The target is RNA polymerase subunit sigma-70 from Bacteroidota, possibly a single domain of it.

Target sequence: MKLTKNDFKDIPQLSALIKAVDNIDAEYANKVSDEIFKYQPFFLSVLLGYRLDTKPEELDELMRVYFMIWEYFKSKPNVKTKKITEAFFEKAEKKHIDMLKYSEGEPNESARKKVFSYDLENLQSKGLWTAVLFKFEDREVLLKMEKESKVIILIGIKSFIECFENL

Starting binder sequence: MKKTLREILEEKVLKKFREKEGDDYDEYLQELSDRARRIAEKYGDYADVLFSLSRKEIDAFREAVETGDYDVEDYLD

Backbone model:
């Protein structure tokens, strides 16, 4: 993937958000969860669904990641006037699942990586996606999460970022 | 007693959804979880490619994020 000057424009905001979500107190969490419930309830429903398959400490960390994504997008056009529906999310998710199906049938690693690099080139919020990946590298609880859980959660997060971008 | 983020999600947020969506909401959450589990079980071994950035690009973003500032010309050229 090649980065452009526009991909770096959000770094000051992302730097602040990455640090801020590590220090969330209950009062702030109540406020932000109320905002997300009001404007993007399906985004919260997917997070709630993860509680059925994750450890309590993993869910705490996932909430911080979801709050980071919300804080990044909440001031952007359409985010408080249009809702991400399940159908809209599933369309983005299906694209990623189809790419994984292709990878299962393609033995050439270079060819597999090329498809995913092309997909990443089309993502507008590459900095935010990279910040999410940093959480999964830097937060021990997320790093140690079961690989299968990590896969579907990260596919879901990337799909939500694409949905937020295209509201 | 102060609540954790998880407790806020489970005690407050889940309750609000149950009130809004009705008695079937818990079943809906189970369906979301079951679908996610099936996808993860089938494709989990192939997902590493989804997260491939070049090491150079990852290092450039990490340094910029940690300092809160960046000069694009230093990292891209």
């Amino acid at each position: 993937m090649k980065l452009t000057k526009n991909d770096f424009k959000d770094i000051p905001q992302l730097s602040a958000l990455i640090k801020a979500v590590d220090n969330i107190d209950a009062e702030y969490a109540n406020k932000v969860s109320d905002e997300i419930f009001k404007y993007q309830p399906f985004f919260l429903s997917v997070l709630l669904g993860y509680r059925l398959d994750t450890k309590p400490e993993e869910l705490d960390e996932l909430m911080r990641v979801y709050f980071m994504i919300w804080e990044y997008f909440k001031s952007k056009p359409n985010v408080k006037t249009k809702k991400i529906t399940e159908a809209f999310f599933e369309k983005a998710e299906k694209k990623h699942i189809d790419m994984l199906k292709y990878s299962e049938g393609e033995p050439n690693e270079s060819a597999r990586k090329k498809v995913f690099s092309y997909d990443l080139e089309n993502l507008q919020s590459k900095g935010l996606w990279t910040a999410v990946l940093f959480k999964f590298e830097d937060r021990e609880v997320l790093l140690k999460m079961e690989k299968e859980s990590k896969v579907i959660i990260l596919i879901g997060i990337k799909s939500f970022i694409e949905c937020f971008e295209n509201l | 007693m102060k609540k954790t983020l998880r407790e806020i999600l489970e005690e407050k947020v889940l309750k609000k959804f149950r009130e809004k969506e009705g008695d079937d909401y818990d079943e809906y959450l189970q369906e979301l979880s079951d679908r996610a589990r099936r996808i993860a079980e089938k494709y989990g071994d192939y997902a590493d490619v989804l997260f491939s950035l070049s090491r150079k690009e990852i290092d450039a973003f990490r340094e910029a994020v940690e300092t809160g500032d960046y000069d694009v010309e230093d990292y891209l050229d």

All structures here are computed models, so every effect on binding is a prediction and not a measurement.

Might the L9Y+I58L mutant be expected to bind the target more poorly than the starting binder?

Result: Yes, poorer binding is expected. In the binder's first helix, L9 lies against target L47, L48, L59 and M63. Tyrosine hydrogen-bonds to the backbone of target L44 but leaves L59, and binder R6 loses a backbone hydrogen bond to target D60. In the third helix, L58 makes fuller contact with target F134. A bulky, polar ring may suit the aliphatic patch poorly, though neither edit is tested alone. The starting binder remains the current lead.

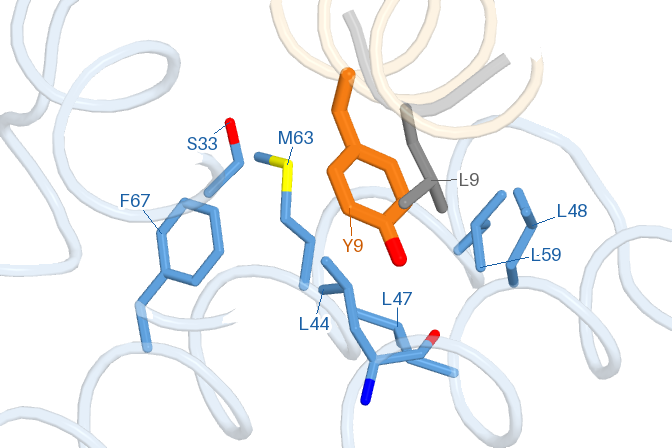
L9Y, with the old side chain in gray, the new one in orange, and target residues including L44, L47, L48, L59 and M63 in blue. Dashes in these pictures mark polar contacts in a single prediction; the text goes by what most predictions agree on, which may be fewer bonds.

Give a verdict on A60E+Y75W: is predicted binding tighter, looser or the same?

Result: About the same. Binder position 60 has no stable partner as either alanine or glutamate. In the binder's tail, W75 keeps tyrosine's contact with target F8 and also reaches target L3, while binder E57 lets go of that leucine. Neither edit is kept.

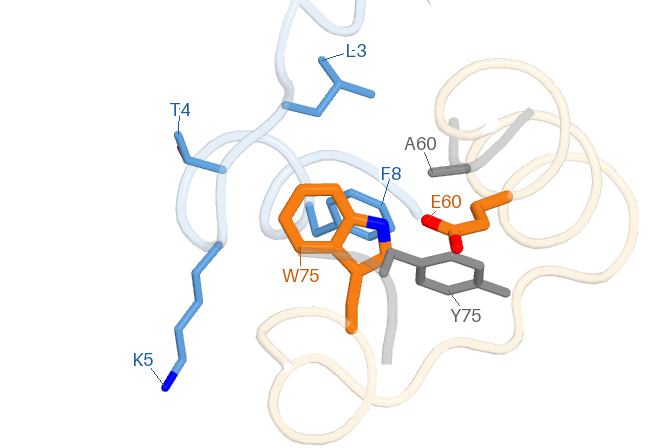
Y75W and A60E with target L3, T4, K5 and F8.

Is L14K predicted to impair binding to the target?

Result: Yes, severely. L14, in the first helix, rests on target L48. Lysine still reaches L48 but brings a positive charge close to target R51. Repulsion, together with the cost of putting a charge at a hydrophobic contact, is the likely cause. The current lead keeps L14.

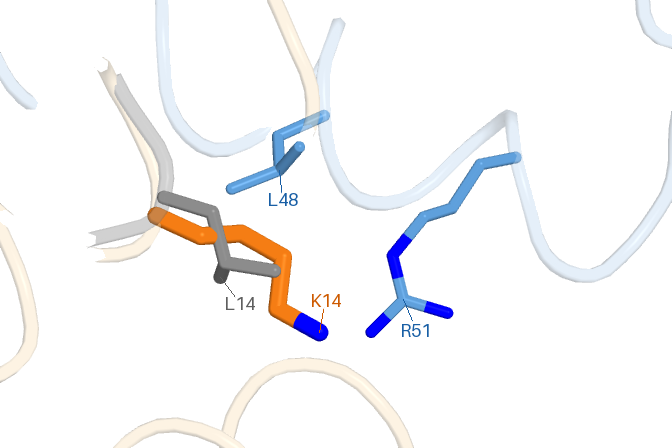
L14K beside target L48 and R51.

Relative to the current lead, is L14F+F61A modelled as a tighter or a looser binder?

Result: Far looser in the model. F61, in the third helix, spans target F8, I11, G127, T130 and F134, whereas alanine only grazes T130 and F134. At binder position 14, phenylalanine leans on target R51 instead of L48. Removing the large ring at 61 is a plausible cause, but position 14 is also sensitive, and the two effects cannot be separated. Both edits are dropped.

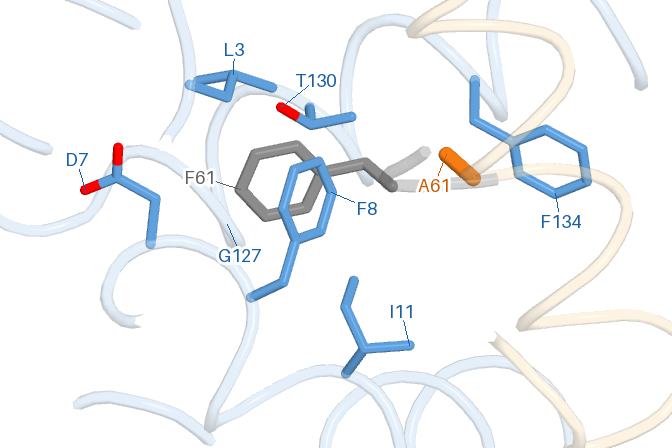
F61A among target residues including F8, I11, G127, T130 and F134.

Does the A36V+E73A mutant gain or lose predicted affinity for the target?

Result: Neither; computed affinity is essentially unchanged. Valine at 36, in the second helix, meets target I152 just as alanine does. In the tail, A73 settles against target K5, which glutamate only brushes. The current lead stays as it is.

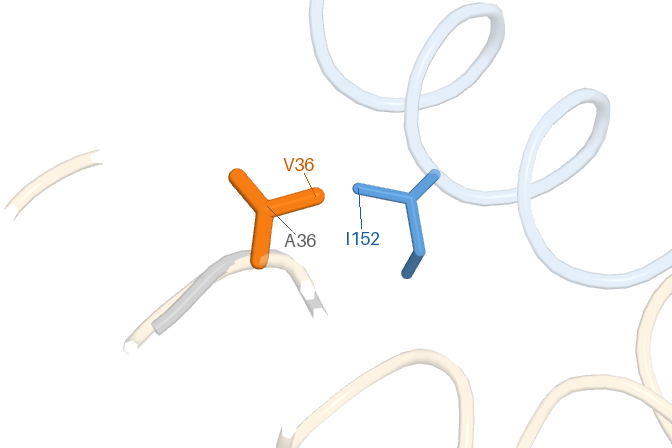
A36V next to target I152.

In terms of predicted binding, is R18E+S52N an improvement or a regression over the current lead?

Result: Neither; it performs on par. R18E removes a positive charge from the first helix near target R51, but the glutamate finds no lasting partner. In the third helix, S52 has no stable contact, and asparagine merely skims target M1, K113, S117 and L120. Relieving the repulsion brings no evident benefit in this pair, and neither edit is retained.

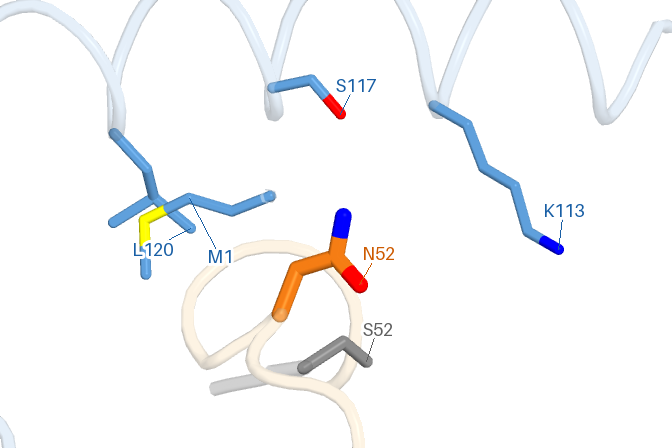
S52N with target M1, K113, S117 and L120.

Might K16Y+R18W be expected to bind the target more poorly?

Result: Yes, much poorer binding is expected. In the current lead, first-helix K16 forms a salt bridge with target D34 and lies against F37, while binder R18 sits near target R51. The mutant cannot be placed reliably on the target, so its contacts are unknown. Losing the salt bridge or accommodating two large rings could be responsible. Both edits are discarded.

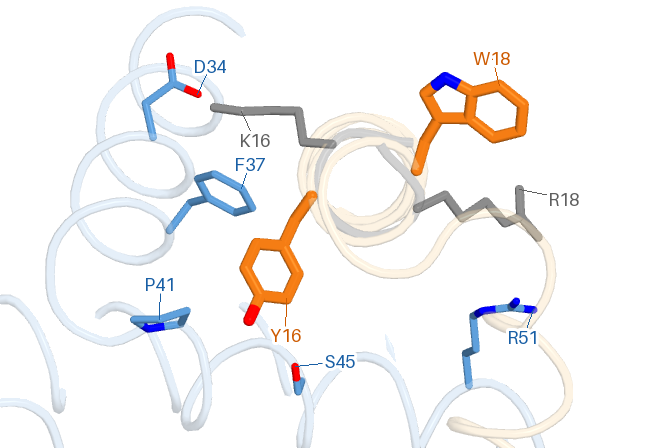
K16Y+R18W, laid onto the earlier design's pose, with target D34, F37, P41, S45 and R51.

What is the verdict on I8L+V65I: tighter, looser or the same binding in the model?

Result: Much the same. In the first helix, position 8 trades target A26 for A29 and keeps N30. In the third, I65 retains target F134 and the backbone hydrogen bond to S15, and adds target I11 and I18, but binder F61 loses I11. Contact seems mostly to be redistributed, and the edits are not adopted.

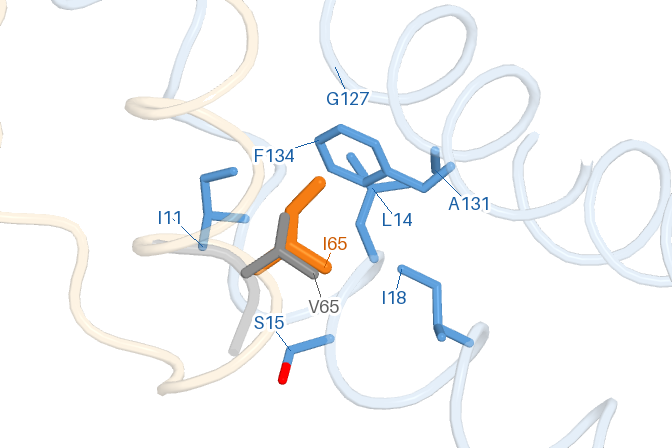
V65I with target residues including I11, S15, I18 and F134.

Does L5P+A36G impair predicted binding?

Result: No, it is predicted to improve binding. At the start of the first helix, L5 touches target M63 and R64; proline keeps M63 and fits against I24, D25 and A29. Binder E10 also gains a salt bridge with target R51, although binder R6 and K12 each lose a hydrogen bond. G36 has little contact left with target I152. Proline is well tolerated in a helix's first turn and may reseat this one, but its share of the gain is not isolated. This mutant becomes the current lead.

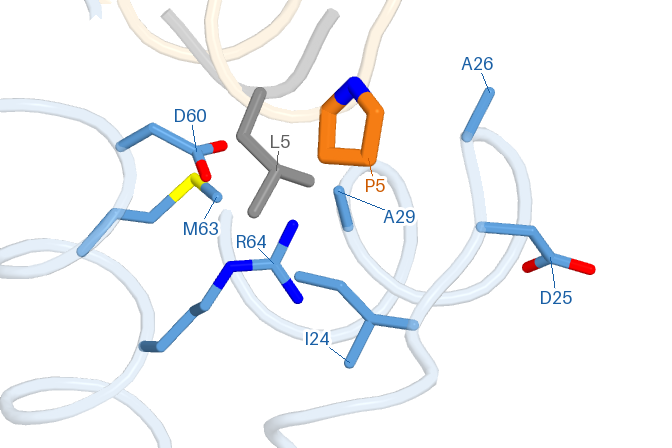
L5P with target residues including I24, D25, A29, M63 and R64.

Compared with the current lead, should E57N be a tighter or a looser binder?

Result: Tighter, by prediction. E57, in the third helix, hardly reaches target M1. Asparagine hydrogen-bonds to the M1 backbone and rests against target L3. Its neutral amide can donate a hydrogen bond, as a carboxylate cannot, which may explain the better fit. Farther away, binder Y43 and Y46 gain hydrogen bonds to target E104 and H96, respectively. E57N joins the current lead.

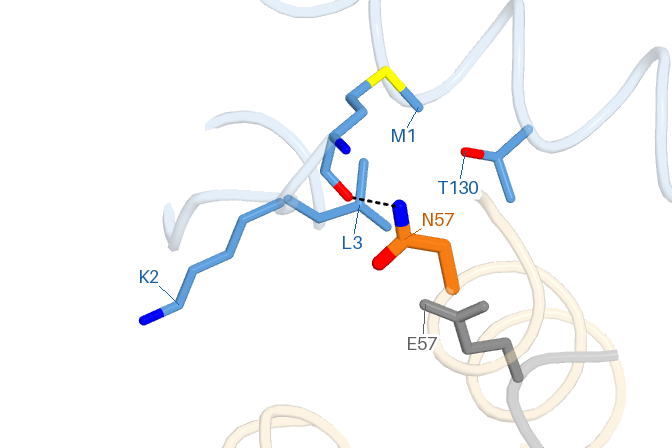
E57N with target M1, K2, L3 and T130.

Is the R55K+V72I mutant expected to gain or lose affinity?

Result: Neither; predicted affinity holds about level. R55, in the third helix, pairs with target E137, and lysine fails to maintain that salt bridge. In the tail, isoleucine contacts target F8 as valine does. The bridge appears to contribute little, and the edits are set aside.

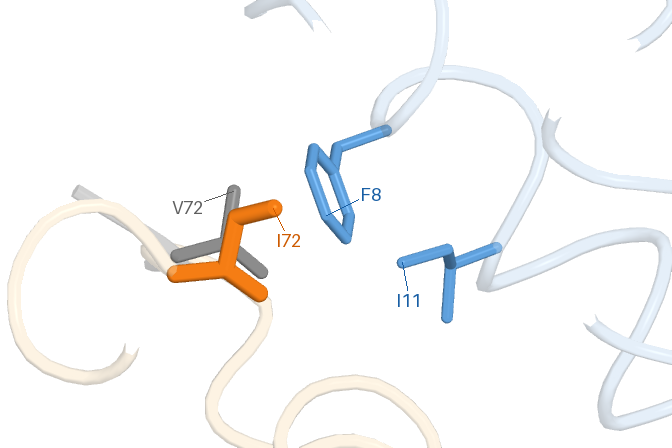
V72I near target F8 and I11.

For modelled binding, is R62G an improvement or a regression?

Result: Neither; it is on par with the current lead. R62, in the third helix, lies on target F134 and forms a salt bridge with E137. Glycine retains only a trace of the F134 contact. Gains elsewhere, including a bridge from binder D45 to target K147, may compensate. The current lead keeps R62.

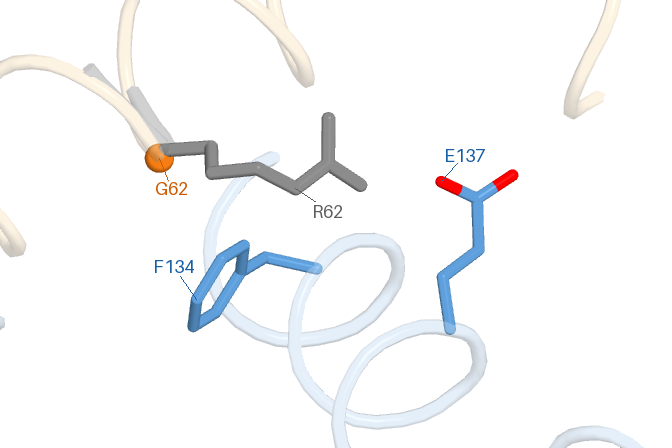
R62G with target F134 and E137.

Might the R55W mutant be expected to bind more poorly?

Result: No; predicted binding is similar. Tryptophan finds no stable partner, and target E137 loses its salt bridges to both binder positions 55 and 62. Binder D45 gains one to target R112. As with the previous two mutants, pairing with E137 looks dispensable, perhaps because water competes for these charges. The edit is not carried forward.

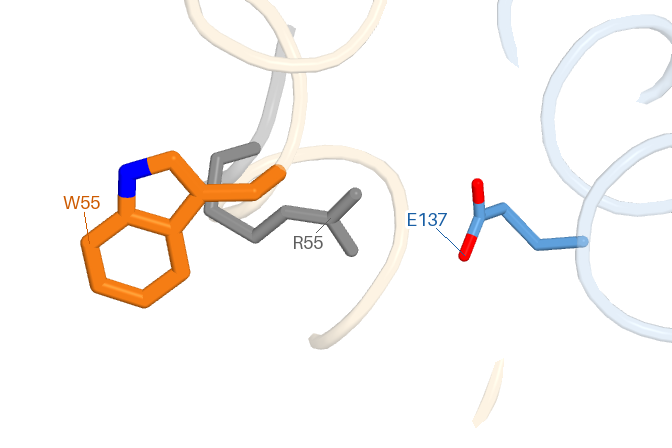
R55W beside target E137.

Give a verdict on K20A: is computed binding tighter, looser or the same?

Result: About the same. K20, late in the first helix, only brushes target F37 and P41, and alanine stays in faint contact with F37. There seems to be little for the shorter side chain to lose. The current lead is unchanged.

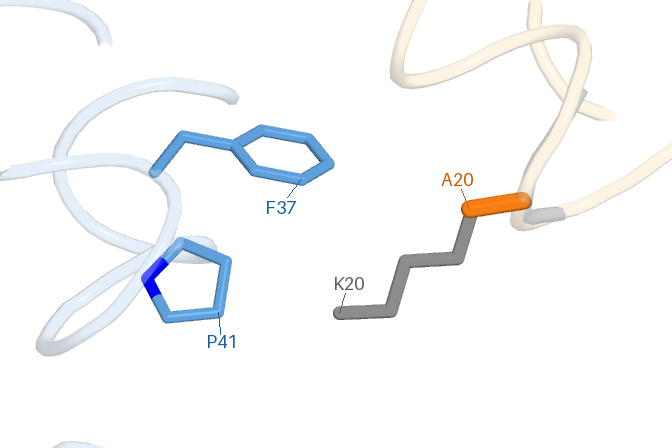
K20A with target F37 and P41.

Is R37K expected to impair binding?

Result: No; predicted binding is left intact. In the second helix, lysine preserves arginine's salt bridge with target D53 and also lies against that residue. Either positive side chain appears to serve, and R37 stays.

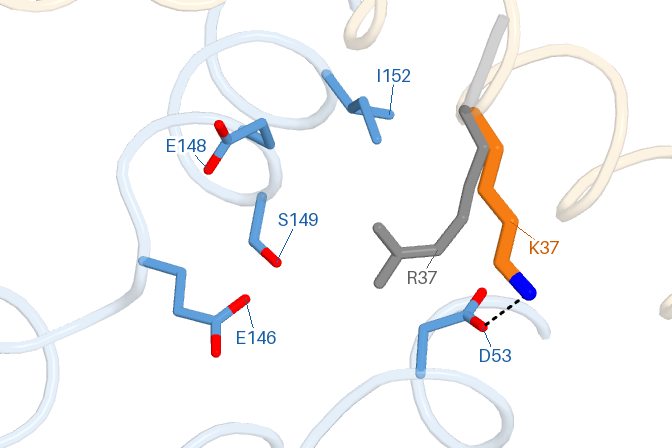
R37K with target D53, E146, E148, S149 and I152.

Relative to the current lead, is L50V+V65Y predicted to be a tighter or a looser binder?

Result: Tighter in the model. Both edits lie in the third helix. L50 contacts target L120, W129 and L154, while the smaller valine contacts W129 and L133. V65 touches only target S15 in the current lead, but tyrosine extends across S15, I18, K19 and F134. The broad ring may cover this surface better than valine or the isoleucine tried earlier, although neither edit is tested alone. Both are kept.

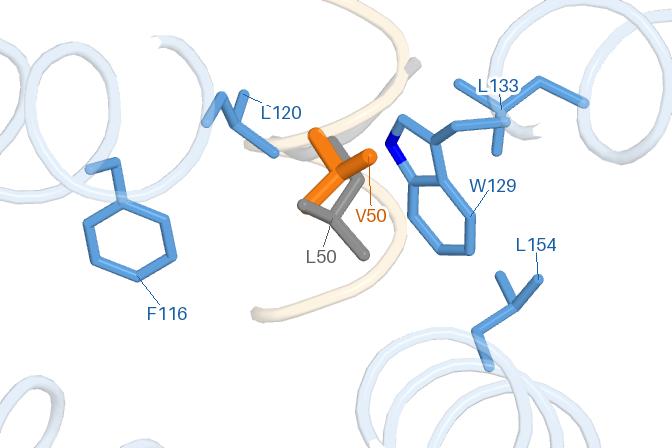
L50V with target F116, L120, W129, L133 and L154.

The best design overall carries L5P+A36G+L50V+E57N+V65Y and is predicted to bind far better than the starting binder, with a confidently modelled interface.

Final binder sequence: MKKTPREILEEKVLKKFREKEGDDYDEYLQELSDRGRRIAEKYGDYADVVFSLSRKNIDAFREAYETGDYDVEDYLD

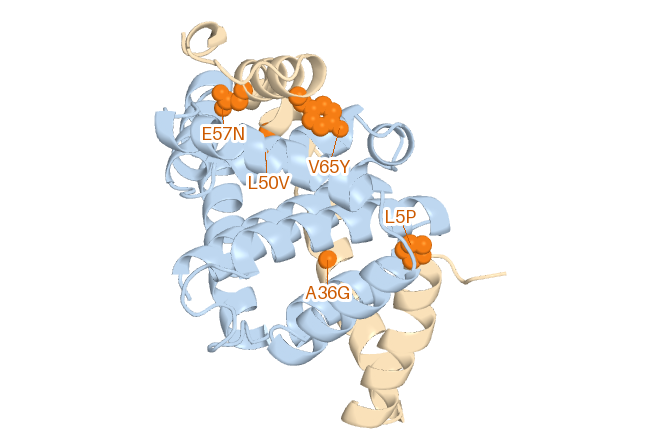
The final complex, with the target in pale blue, the binder in pale orange and the side chains that differ from the start as orange spheres.

The predictions favor a binder that covers two hydrophobic areas of this target. Along target L44, L47, L48 and M63, the binder's first helix supplies L9 and F17. The favored version also has proline at 5, leucine at 14, E10 paired with target R51, and lysines at 12 and 16 facing target D34. Around target I11, I18, W129, L133 and F134, the favored third helix has aromatic rings at 61 and 65 and a compact hydrophobic residue at 50. Several of these preferences rest on paired edits or contacts alone; the one gain traced to a single edit is asparagine at 57, whose neutral amide meets the target's N-terminus. In the second helix, arginine or lysine at 37 suits target D53, while binder positions 20, 55 and 62 tolerate the changes tried.

Above all, the predictions argue against a positive charge at binder position 14, next to target R51. With less certainty about the individual edits, they also disfavor tyrosine at 9, aromatic rings at 16 and 18 together, and removing the ring at 61 while enlarging position 14.